The starting design is a 66-residue minibinder that lays two helices against an archaeal molybdopterin synthase sulfur carrier subunit.

The target: MLVVFRAYGPVRDAVGAKTVERELPPDATLEDLLAELLAEHPDLADLLYADGDLGDAVSLTVDGVSVSRLDGLETTLSPGDEVRAAPPIHGG

The starting binder: NQLEQALRIIAELIKAVKQLMKQVARQGIAEQRGLMRRLAALYIYLQRQHRRVKKEIRRERERQQQ

Predicted structure:
């Protein structure tokens, strides 16, 4: 299953690219994708997590839908899904 | 209590694993890719356990306030 990860701001800096494609097993979750990205880009650790939860430093969406409205880290991905990691919309 | 102690221990482990990941990355040892993958998986597992324990502490506090 092919999924697309799009990185913005500090996440883009940590990954070194705006777009990264990953081949995942069927029924893979968002956390499975993040595990692969973290293994290649350990600087993501501080950007993604705070105290056991997704931190406030990034906003994650799957096909434009916030993961907070889905199953969070356990959200199941589908072929062709776009996962976006961007700074929070709240102005700053 | 035991839940709050577990939360502190998990937080210390998360901190230690993160420091190990940074140390491994700084050394640039190519044969450490397997180690980095395992550290990343452990980091995420510990973050998940931290979240689960934190939720249980919140539920326990709510029961005690009823």
């Amino acid at each position: 299953m092919l999924v697309v990860f799009r990185a913005y701001g500090p996440v883009r800096d940590a990954v070194g690219a705006k777009t990264v494609e990953r081949e995942l097993p069927p029924d893979a979750t968002l956390e499975d994708l993040l595990a692969e990205l973290l293994a290649e880009h350990p600087d993501l650790a501080d950007l993604l997590y705070a105290d056991g939860d997704l931190g406030d430093a990034v906003s994650l969406t799957v096909d434009g839908v916030s993961v907070s409205r889905l199953d969070g880290l356990e959200t199941t991905l589908s072929p062709g899904d776009e996962v976006r990691a961007a700074p929070p919309i709240h102005g700053g | 209590n035991q839940l709050e102690q577990a939360l502190r221990i998990i937080a210390e482990l998360i901190k230690a694993v993160k420091q190990l990941m940074k140390q491994v990355a700084r050394q640039g040892i190519a044969e450490q890719r397997g180690l980095m993958r395992r550290l990343a998986a452990l980091y995420i597992y510990l973050q998940r356990q931290h979240r689960r324990v934190k939720k249980e502490i919140r539920r326990e506090r709510e029961r005690q306030q009823q």

All the structures and binding changes here come from a computational model, and none has been measured.

The binder's second helix supplies most of the interface. Its M36, A40, Y43 and I44 cover a largely nonpolar patch formed by target A35, L38, A39, P42, A45 and Y49. Further along, binder Q47, H50, R51 and K54 follow the target loop containing D51, G52 and D53, while binder R48 pairs with target E31. From the first helix, M21 joins the nonpolar patch, and K18 and K22 form salt bridges with target D46. Each variant is made from, and compared with, the best design so far, the incumbent.

The first variant combines K18R, M21V, A25L and R37N, and is predicted to impair binding. In the starting design, K18 pairs with target D46, M21 rests on target L38 and P42, and R37 lies against target A39. Valine may be too short to fill methionine's place, but the model cannot position this variant reliably, so the cause stays open.

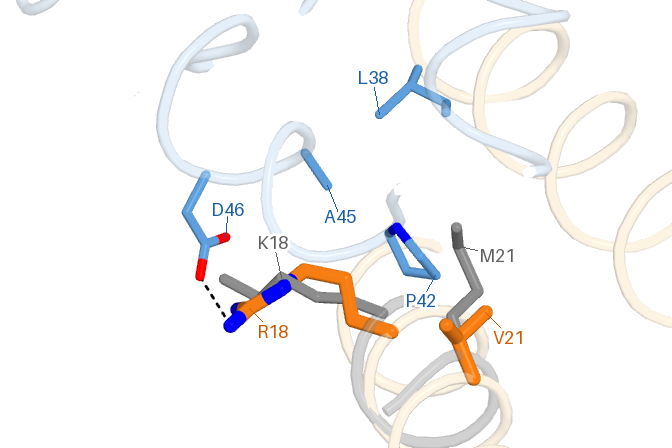
K18R and M21V beside target L38, P42, A45 and D46, with old side chains in gray, new ones in orange and target residues in blue. Here and below, any dashes link polar atoms that lie close in one sampled model; some don't hold up in repeat predictions, and the text doesn't count them.

With I44V and H50Y, computed binding goes up sharply. Valine keeps isoleucine's contacts with target E31, A35 and Y49 but no longer reaches L38. Tyrosine lies on target D51 and G52 as histidine did, without the backbone hydrogen bond, and binder R51 gains a salt bridge to target E74. A smaller residue at 44 may let the helix settle better, or the broader ring may suit the exposed backbone around the glycine. Neither mutation is tested alone, and both enter the new incumbent.

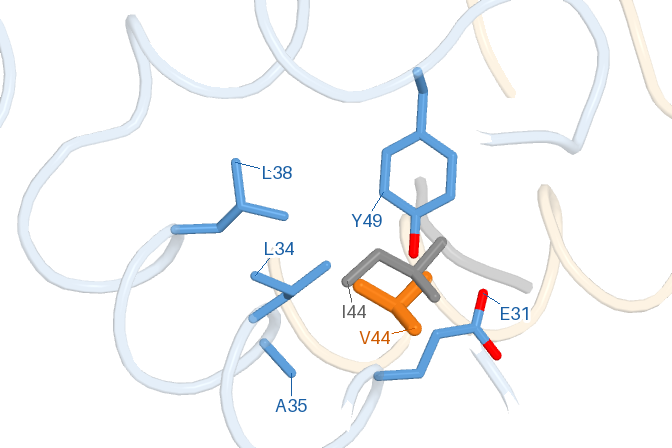
I44V among target E31, A35, L38 and Y49.

R37P with Y43W is predicted to diminish binding. Tryptophan meets the same target L38, A45 and Y49 as tyrosine, and position 37 only grazes target A39 either way. Binder K22 loses its salt bridge to target D46, but otherwise the contacts explain little. Proline could strain the helix, or the larger ring could fit less comfortably.

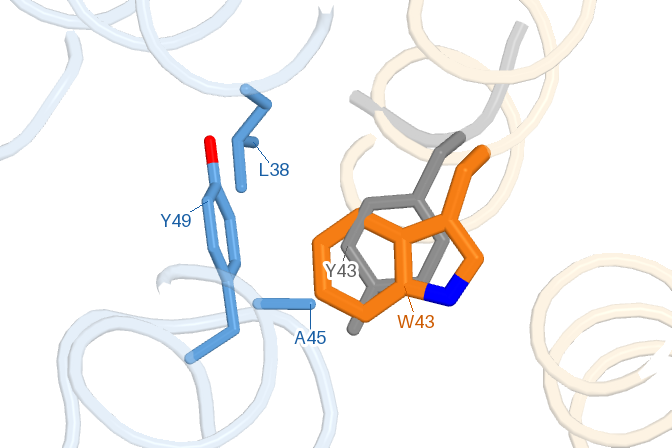
Y43W against target L38, A45 and Y49.

A variant carrying K22T, M36I, R37K and R51F scores far below the incumbent. Binder R51 had bridged target E31 and E74 and hydrogen-bonded to the backbone of target G52, whereas phenylalanine merely leans on target D53. T22 gives up the salt bridge to target D46, I36 stays on target A39, and K37 finds a new partner in target E36. Removing a positive charge from among the acids around position 51 seems the likeliest cost.

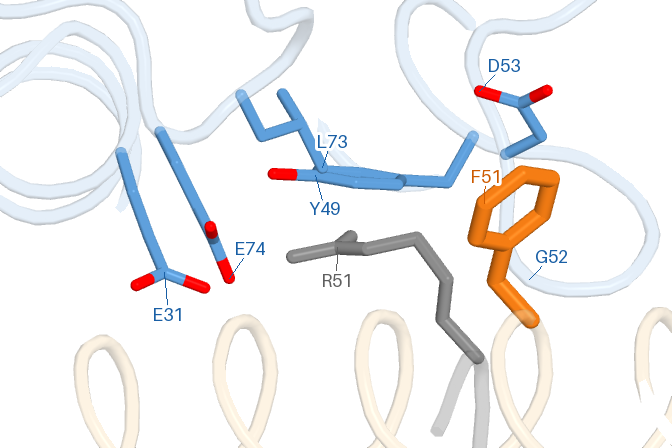
R51F with target E31, G52, D53 and E74.

M36W, A40L, V44K and K54Y together send computed binding steeply down, and no dependable binding arrangement emerges. In the incumbent, the small A40 and V44 sit close against the target helix bearing A35, L38 and A39. Leucine and lysine plausibly crowd that seam, while tyrosine at 54 cannot reproduce lysine's salt bridge with target D53.

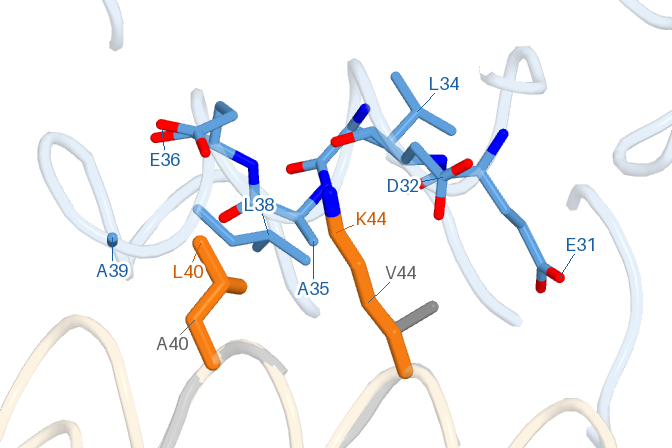
V44K and A40L laid onto the incumbent's pose, near target E31, A35, L38 and A39.

The combination of M36F, Q47M, R48H and Y50H is predicted to impair binding severely. The model settles on no trustworthy complex, leaving only the old contacts as a guide. Binder Q47 had hydrogen-bonded to the backbone of target G52, which methionine's side chain cannot do in the same way. Y50H also undoes part of the earlier winning pair, while R48 had only a marginal hold on target E31 and E74.

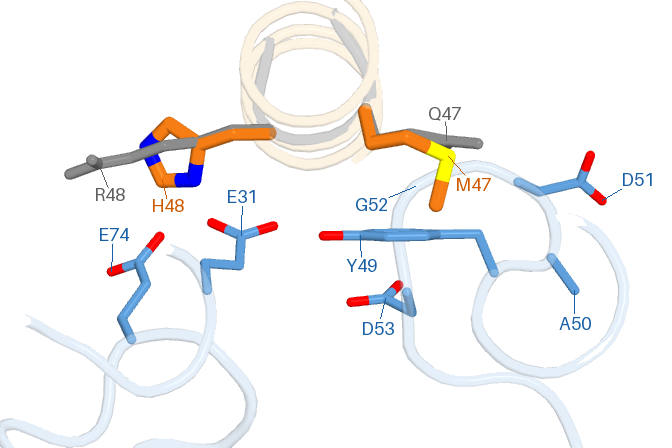
Q47M and R48H superimposed on the incumbent's pose, with target E31, Y49, G52 and E74.

For M21Q, K22R, Y43R and Q47L, computed binding falls a long way, and the binder docks differently. R43 pairs with target E31 and D32, away from tyrosine's seat on target L38, A45 and Y49. L47 ends up on target P25 and D32, and positions 21 and 22 lose their hold on target P42 and D46. Putting a charge on the nonpolar patch while removing a hydrogen bond to the loop probably undermines the original arrangement.

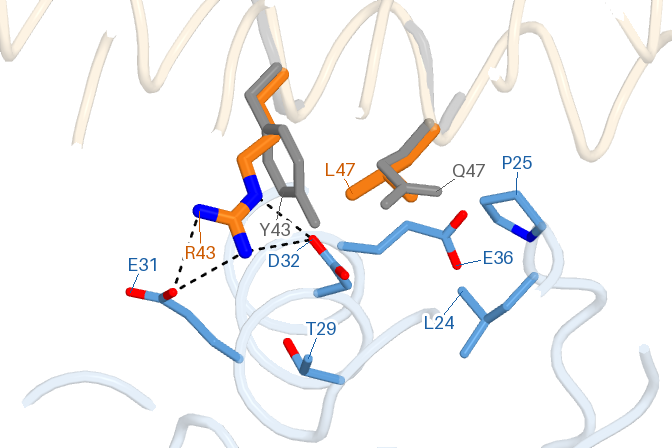
Y43R and Q47L near target P25, E31 and D32, with the old binder laid onto the new pose.

Y50K and K54A yield a variant that scores below the incumbent. Lysine at 50 still lies along target D51 and G52 and adds a salt bridge to D51. Alanine at 54, however, loses both the salt bridge to target D53 and the hydrogen bond to the target D51 backbone. The new charge pair apparently does not make up for the missing ring and the lost K54 interactions.

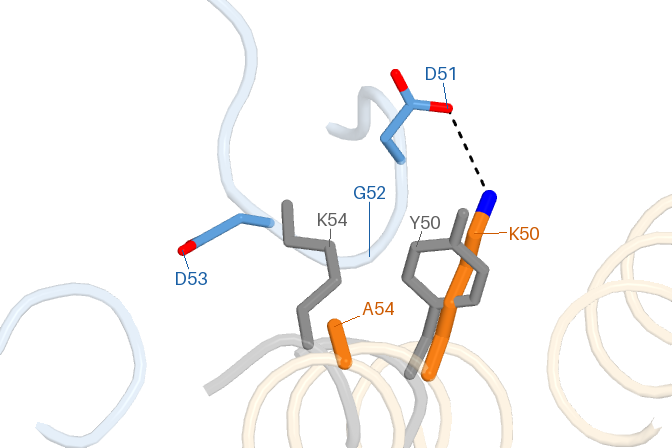
Y50K and K54A beside target D51, G52 and D53.

The set A6L, K15E, K22L and A25H, all in the first helix, is predicted to boost binding. L22 trades a salt bridge with target D46 for contact with target P42, and H25 rests on the same proline, which alanine had only brushed. Binder M21 leaves that proline as M36 returns to it, and binder A40 gains target A35. Covering the nonpolar proline ring may be worth more than an exposed charge pair. Positions 6 and 15 make no lasting contact, though indirect effects are possible. All four mutations pass into the new incumbent.

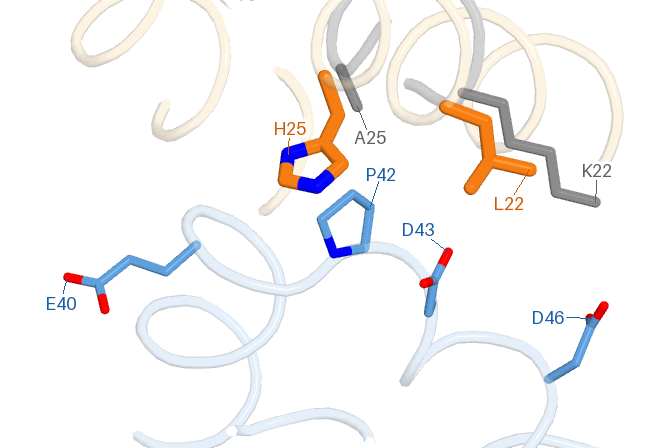
K22L and A25H around target E40, P42, D43 and D46.

L22F, M36L, Q47T and Y50R are predicted to diminish binding greatly. F22 and L36 retain their predecessors' partners around target P42, so the visible changes lie at the other end. T47 stays on target Y49 and G52 but loses the backbone hydrogen bond, presumably for lack of reach. R50 hydrogen-bonds to the target D51 backbone while letting go of G52, and binder R51 parts from target E74. A disturbed fit along the loop is a reasonable reading.

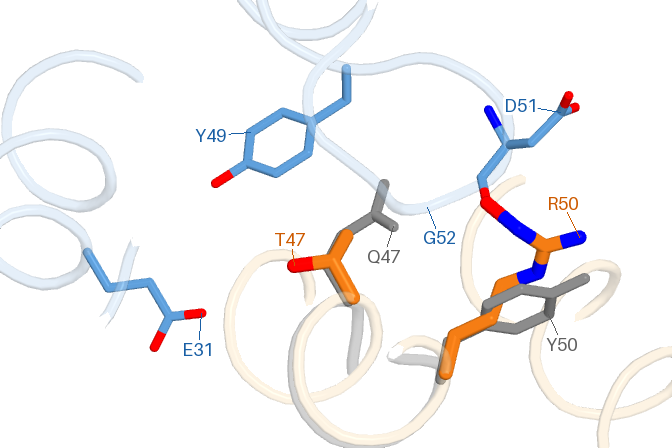
Q47T and Y50R with target Y49, D51 and G52.

Computed binding drops heavily with K18Y, A40I, A41M and Q47K. The binder shifts to a new position: Y18 moves from target A45 and D46 to A39 and P42, K47 abandons the loop for target D43 and D46, and M41 takes over target Y49 and G52. Isoleucine at 40, now on target A35, L38 and Y49, may be too bulky for alanine's old place, though any of these mutations could drive the shift.

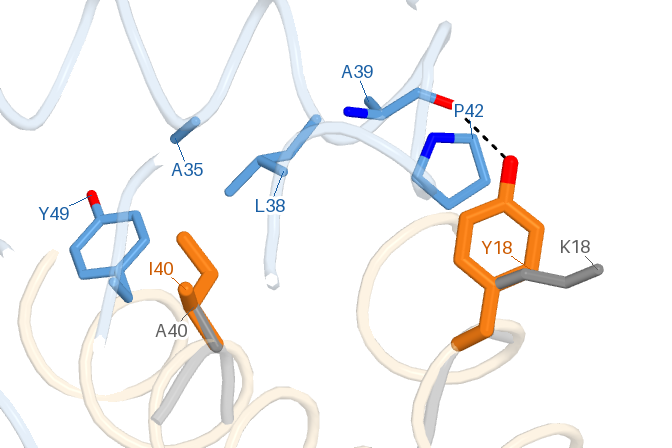
A40I and K18Y near target A35, L38, A39, P42 and Y49, with the old binder laid onto the new pose.

The variant with Y43R, V44K, Y50L and R51Q scores far below the incumbent and cannot be placed with any certainty. Long, charged side chains replace the residues covering target A35, L38, A45 and Y49, while the arginine serving target E31 and E74 becomes neutral. The chemistry appears mismatched in both regions.

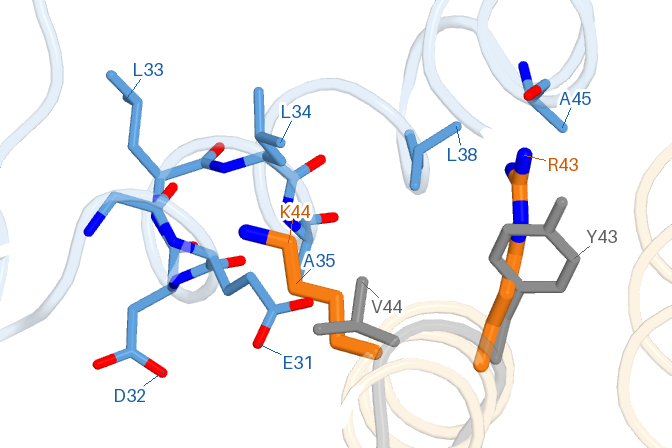
V44K and Y43R overlaid on the incumbent's pose, by target E31, A35, L38 and A45.

E12I with Q23A leaves computed binding essentially unchanged. Neither first-helix position holds a contact with the target before or after, which fits the outcome. The incumbent stays.

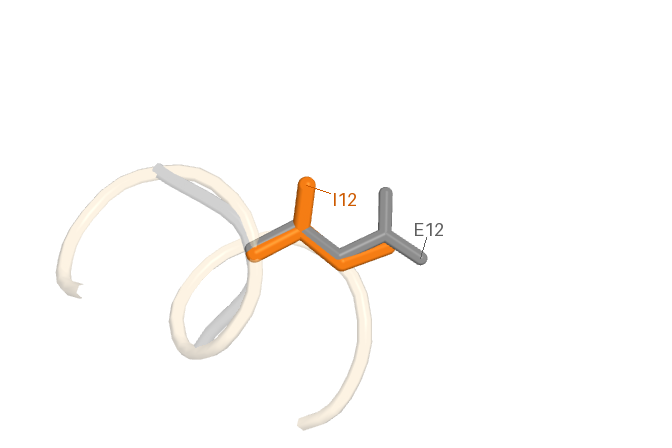
E12I, with no target residue close enough to draw.

Introducing H25T, M36Y, A40F and Q47R is predicted to impair binding badly, and the model finds no convincing fit. Binder A40 had nestled against target A35, L38 and A39, where a phenyl ring is unlikely to find room. The other mutations alter the cover over target P42 and replace the glutamine bonded to target G52, so the blame may be shared.

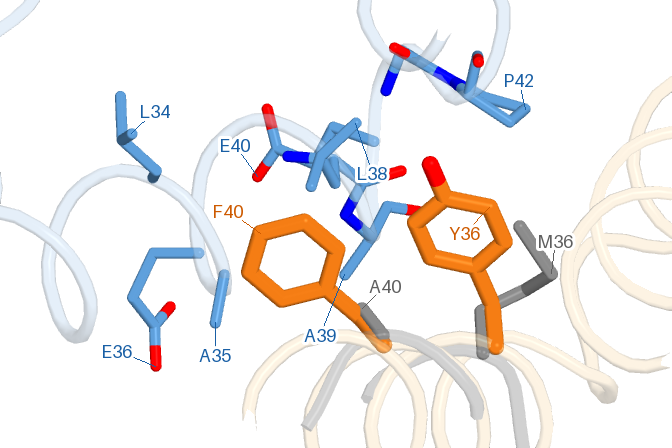
A40F and M36Y placed on the incumbent's pose, against target A35, L38, A39 and P42.

With L13A and Q23A, the design scores about level with the incumbent. Both first-helix positions stay out of steady contact with the target, so trimming them removes nothing obvious from the interface. Neither mutation is carried forward.

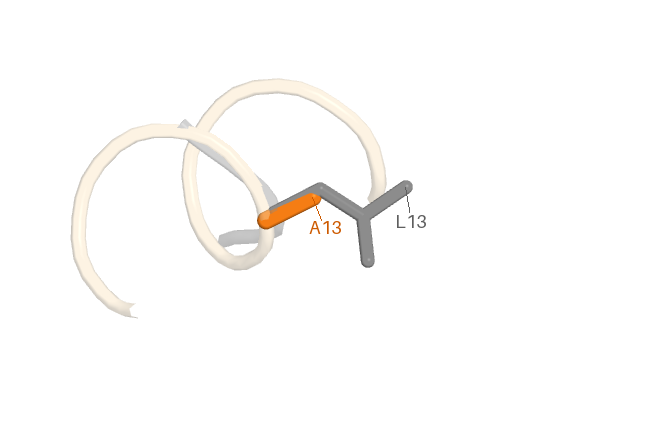
L13A, with no target residue near enough to appear.

R37S, A41L, Y50G and R52L bring computed binding down. Positions 37 and 41 remain at the fringe, but glycine at 50 leaves target D51 and G52, and leucine at 52 forfeits a salt bridge with target E74. Binder R48 switches from target E31 to E74, and binder K54 separates from target D53. These losses, perhaps with glycine loosening the helix, seem to outweigh binder M21's return to target L38 and P42.

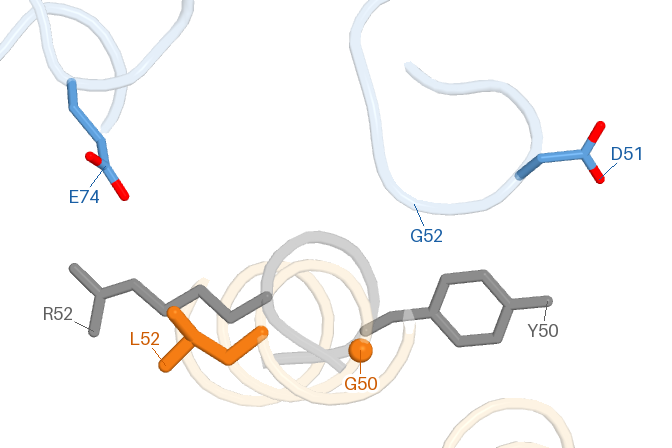
Y50G and R52L with target D51, G52 and E74.

The pair Q47N and R51N is predicted to diminish binding. N47 still touches target Y49 and G52 but, one carbon shorter than glutamine, misses the backbone hydrogen bond. N51 only skims the loop, losing arginine's hydrogen bond to target G52 and its salt bridges to target E31 and E74. Binder K54 also loses target D53. Polarity alone seems insufficient here without length and, at 51, charge.

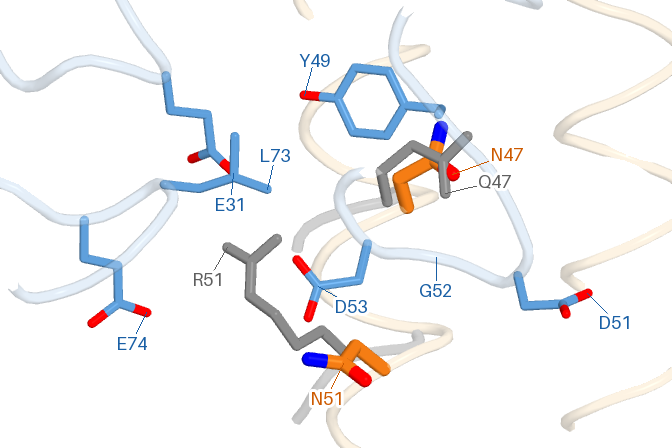
R51N and Q47N among target E31, Y49, G52, D53 and E74.

The best design overall carries I44V and H50Y together with A6L, K15E, K22L and A25H. Its predicted binding is far above that of the starting design, and its interface is modelled with confidence.

The final binder: NQLEQLLRIIAELIEAVKQLMLQVHRQGIAEQRGLMRRLAALYVYLQRQYRRVKKEIRRERERQQQ

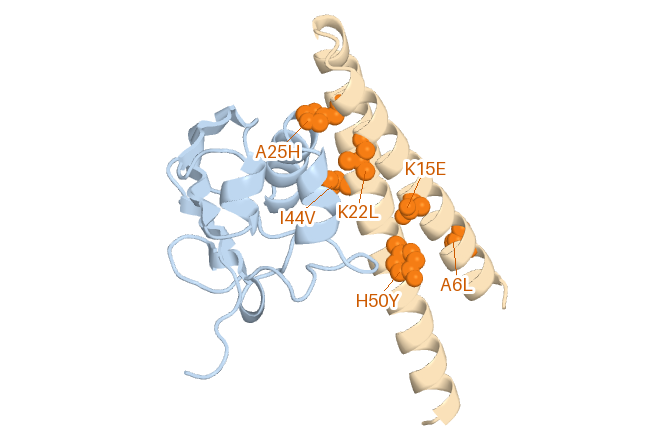
The whole final complex, with the target in pale blue, the binder in pale orange and side chains that differ from the start as orange spheres.

The predictions favor a binder that matches two kinds of surface on this target, although mutations always came in groups and each position's preference is an inference. Over the nonpolar patch, they favor small side chains at binder 40 and 44, alanine and valine, with tyrosine at 43 on target L38, A45 and Y49. Binder L22, H25 and M36 cover target P42, and K18 supplies a positive charge for nearby target D46.

Along the acidic loop and its surroundings, the predictions favor reach and hydrogen bonding: glutamine at binder 47 for the target G52 backbone, tyrosine at 50 lying over target D51 and G52, arginine at 51 for target E31 and E74, and lysine at 54 for target D53. Binder R48 and R52 add further charge pairs, while positions 12, 13 and 23 tolerate the substitutions tried.

The changes to avoid, by the same predictions, are bulk at binder 40, positive charge at 43 or 44, replacing the glutamine at 47, removing the charge at 51 or 54, and putting proline or glycine in the second helix. Acidic as the target is, positive side chains appear to help where they can reach its carboxylates, while the nonpolar center calls for a close, uncharged fit.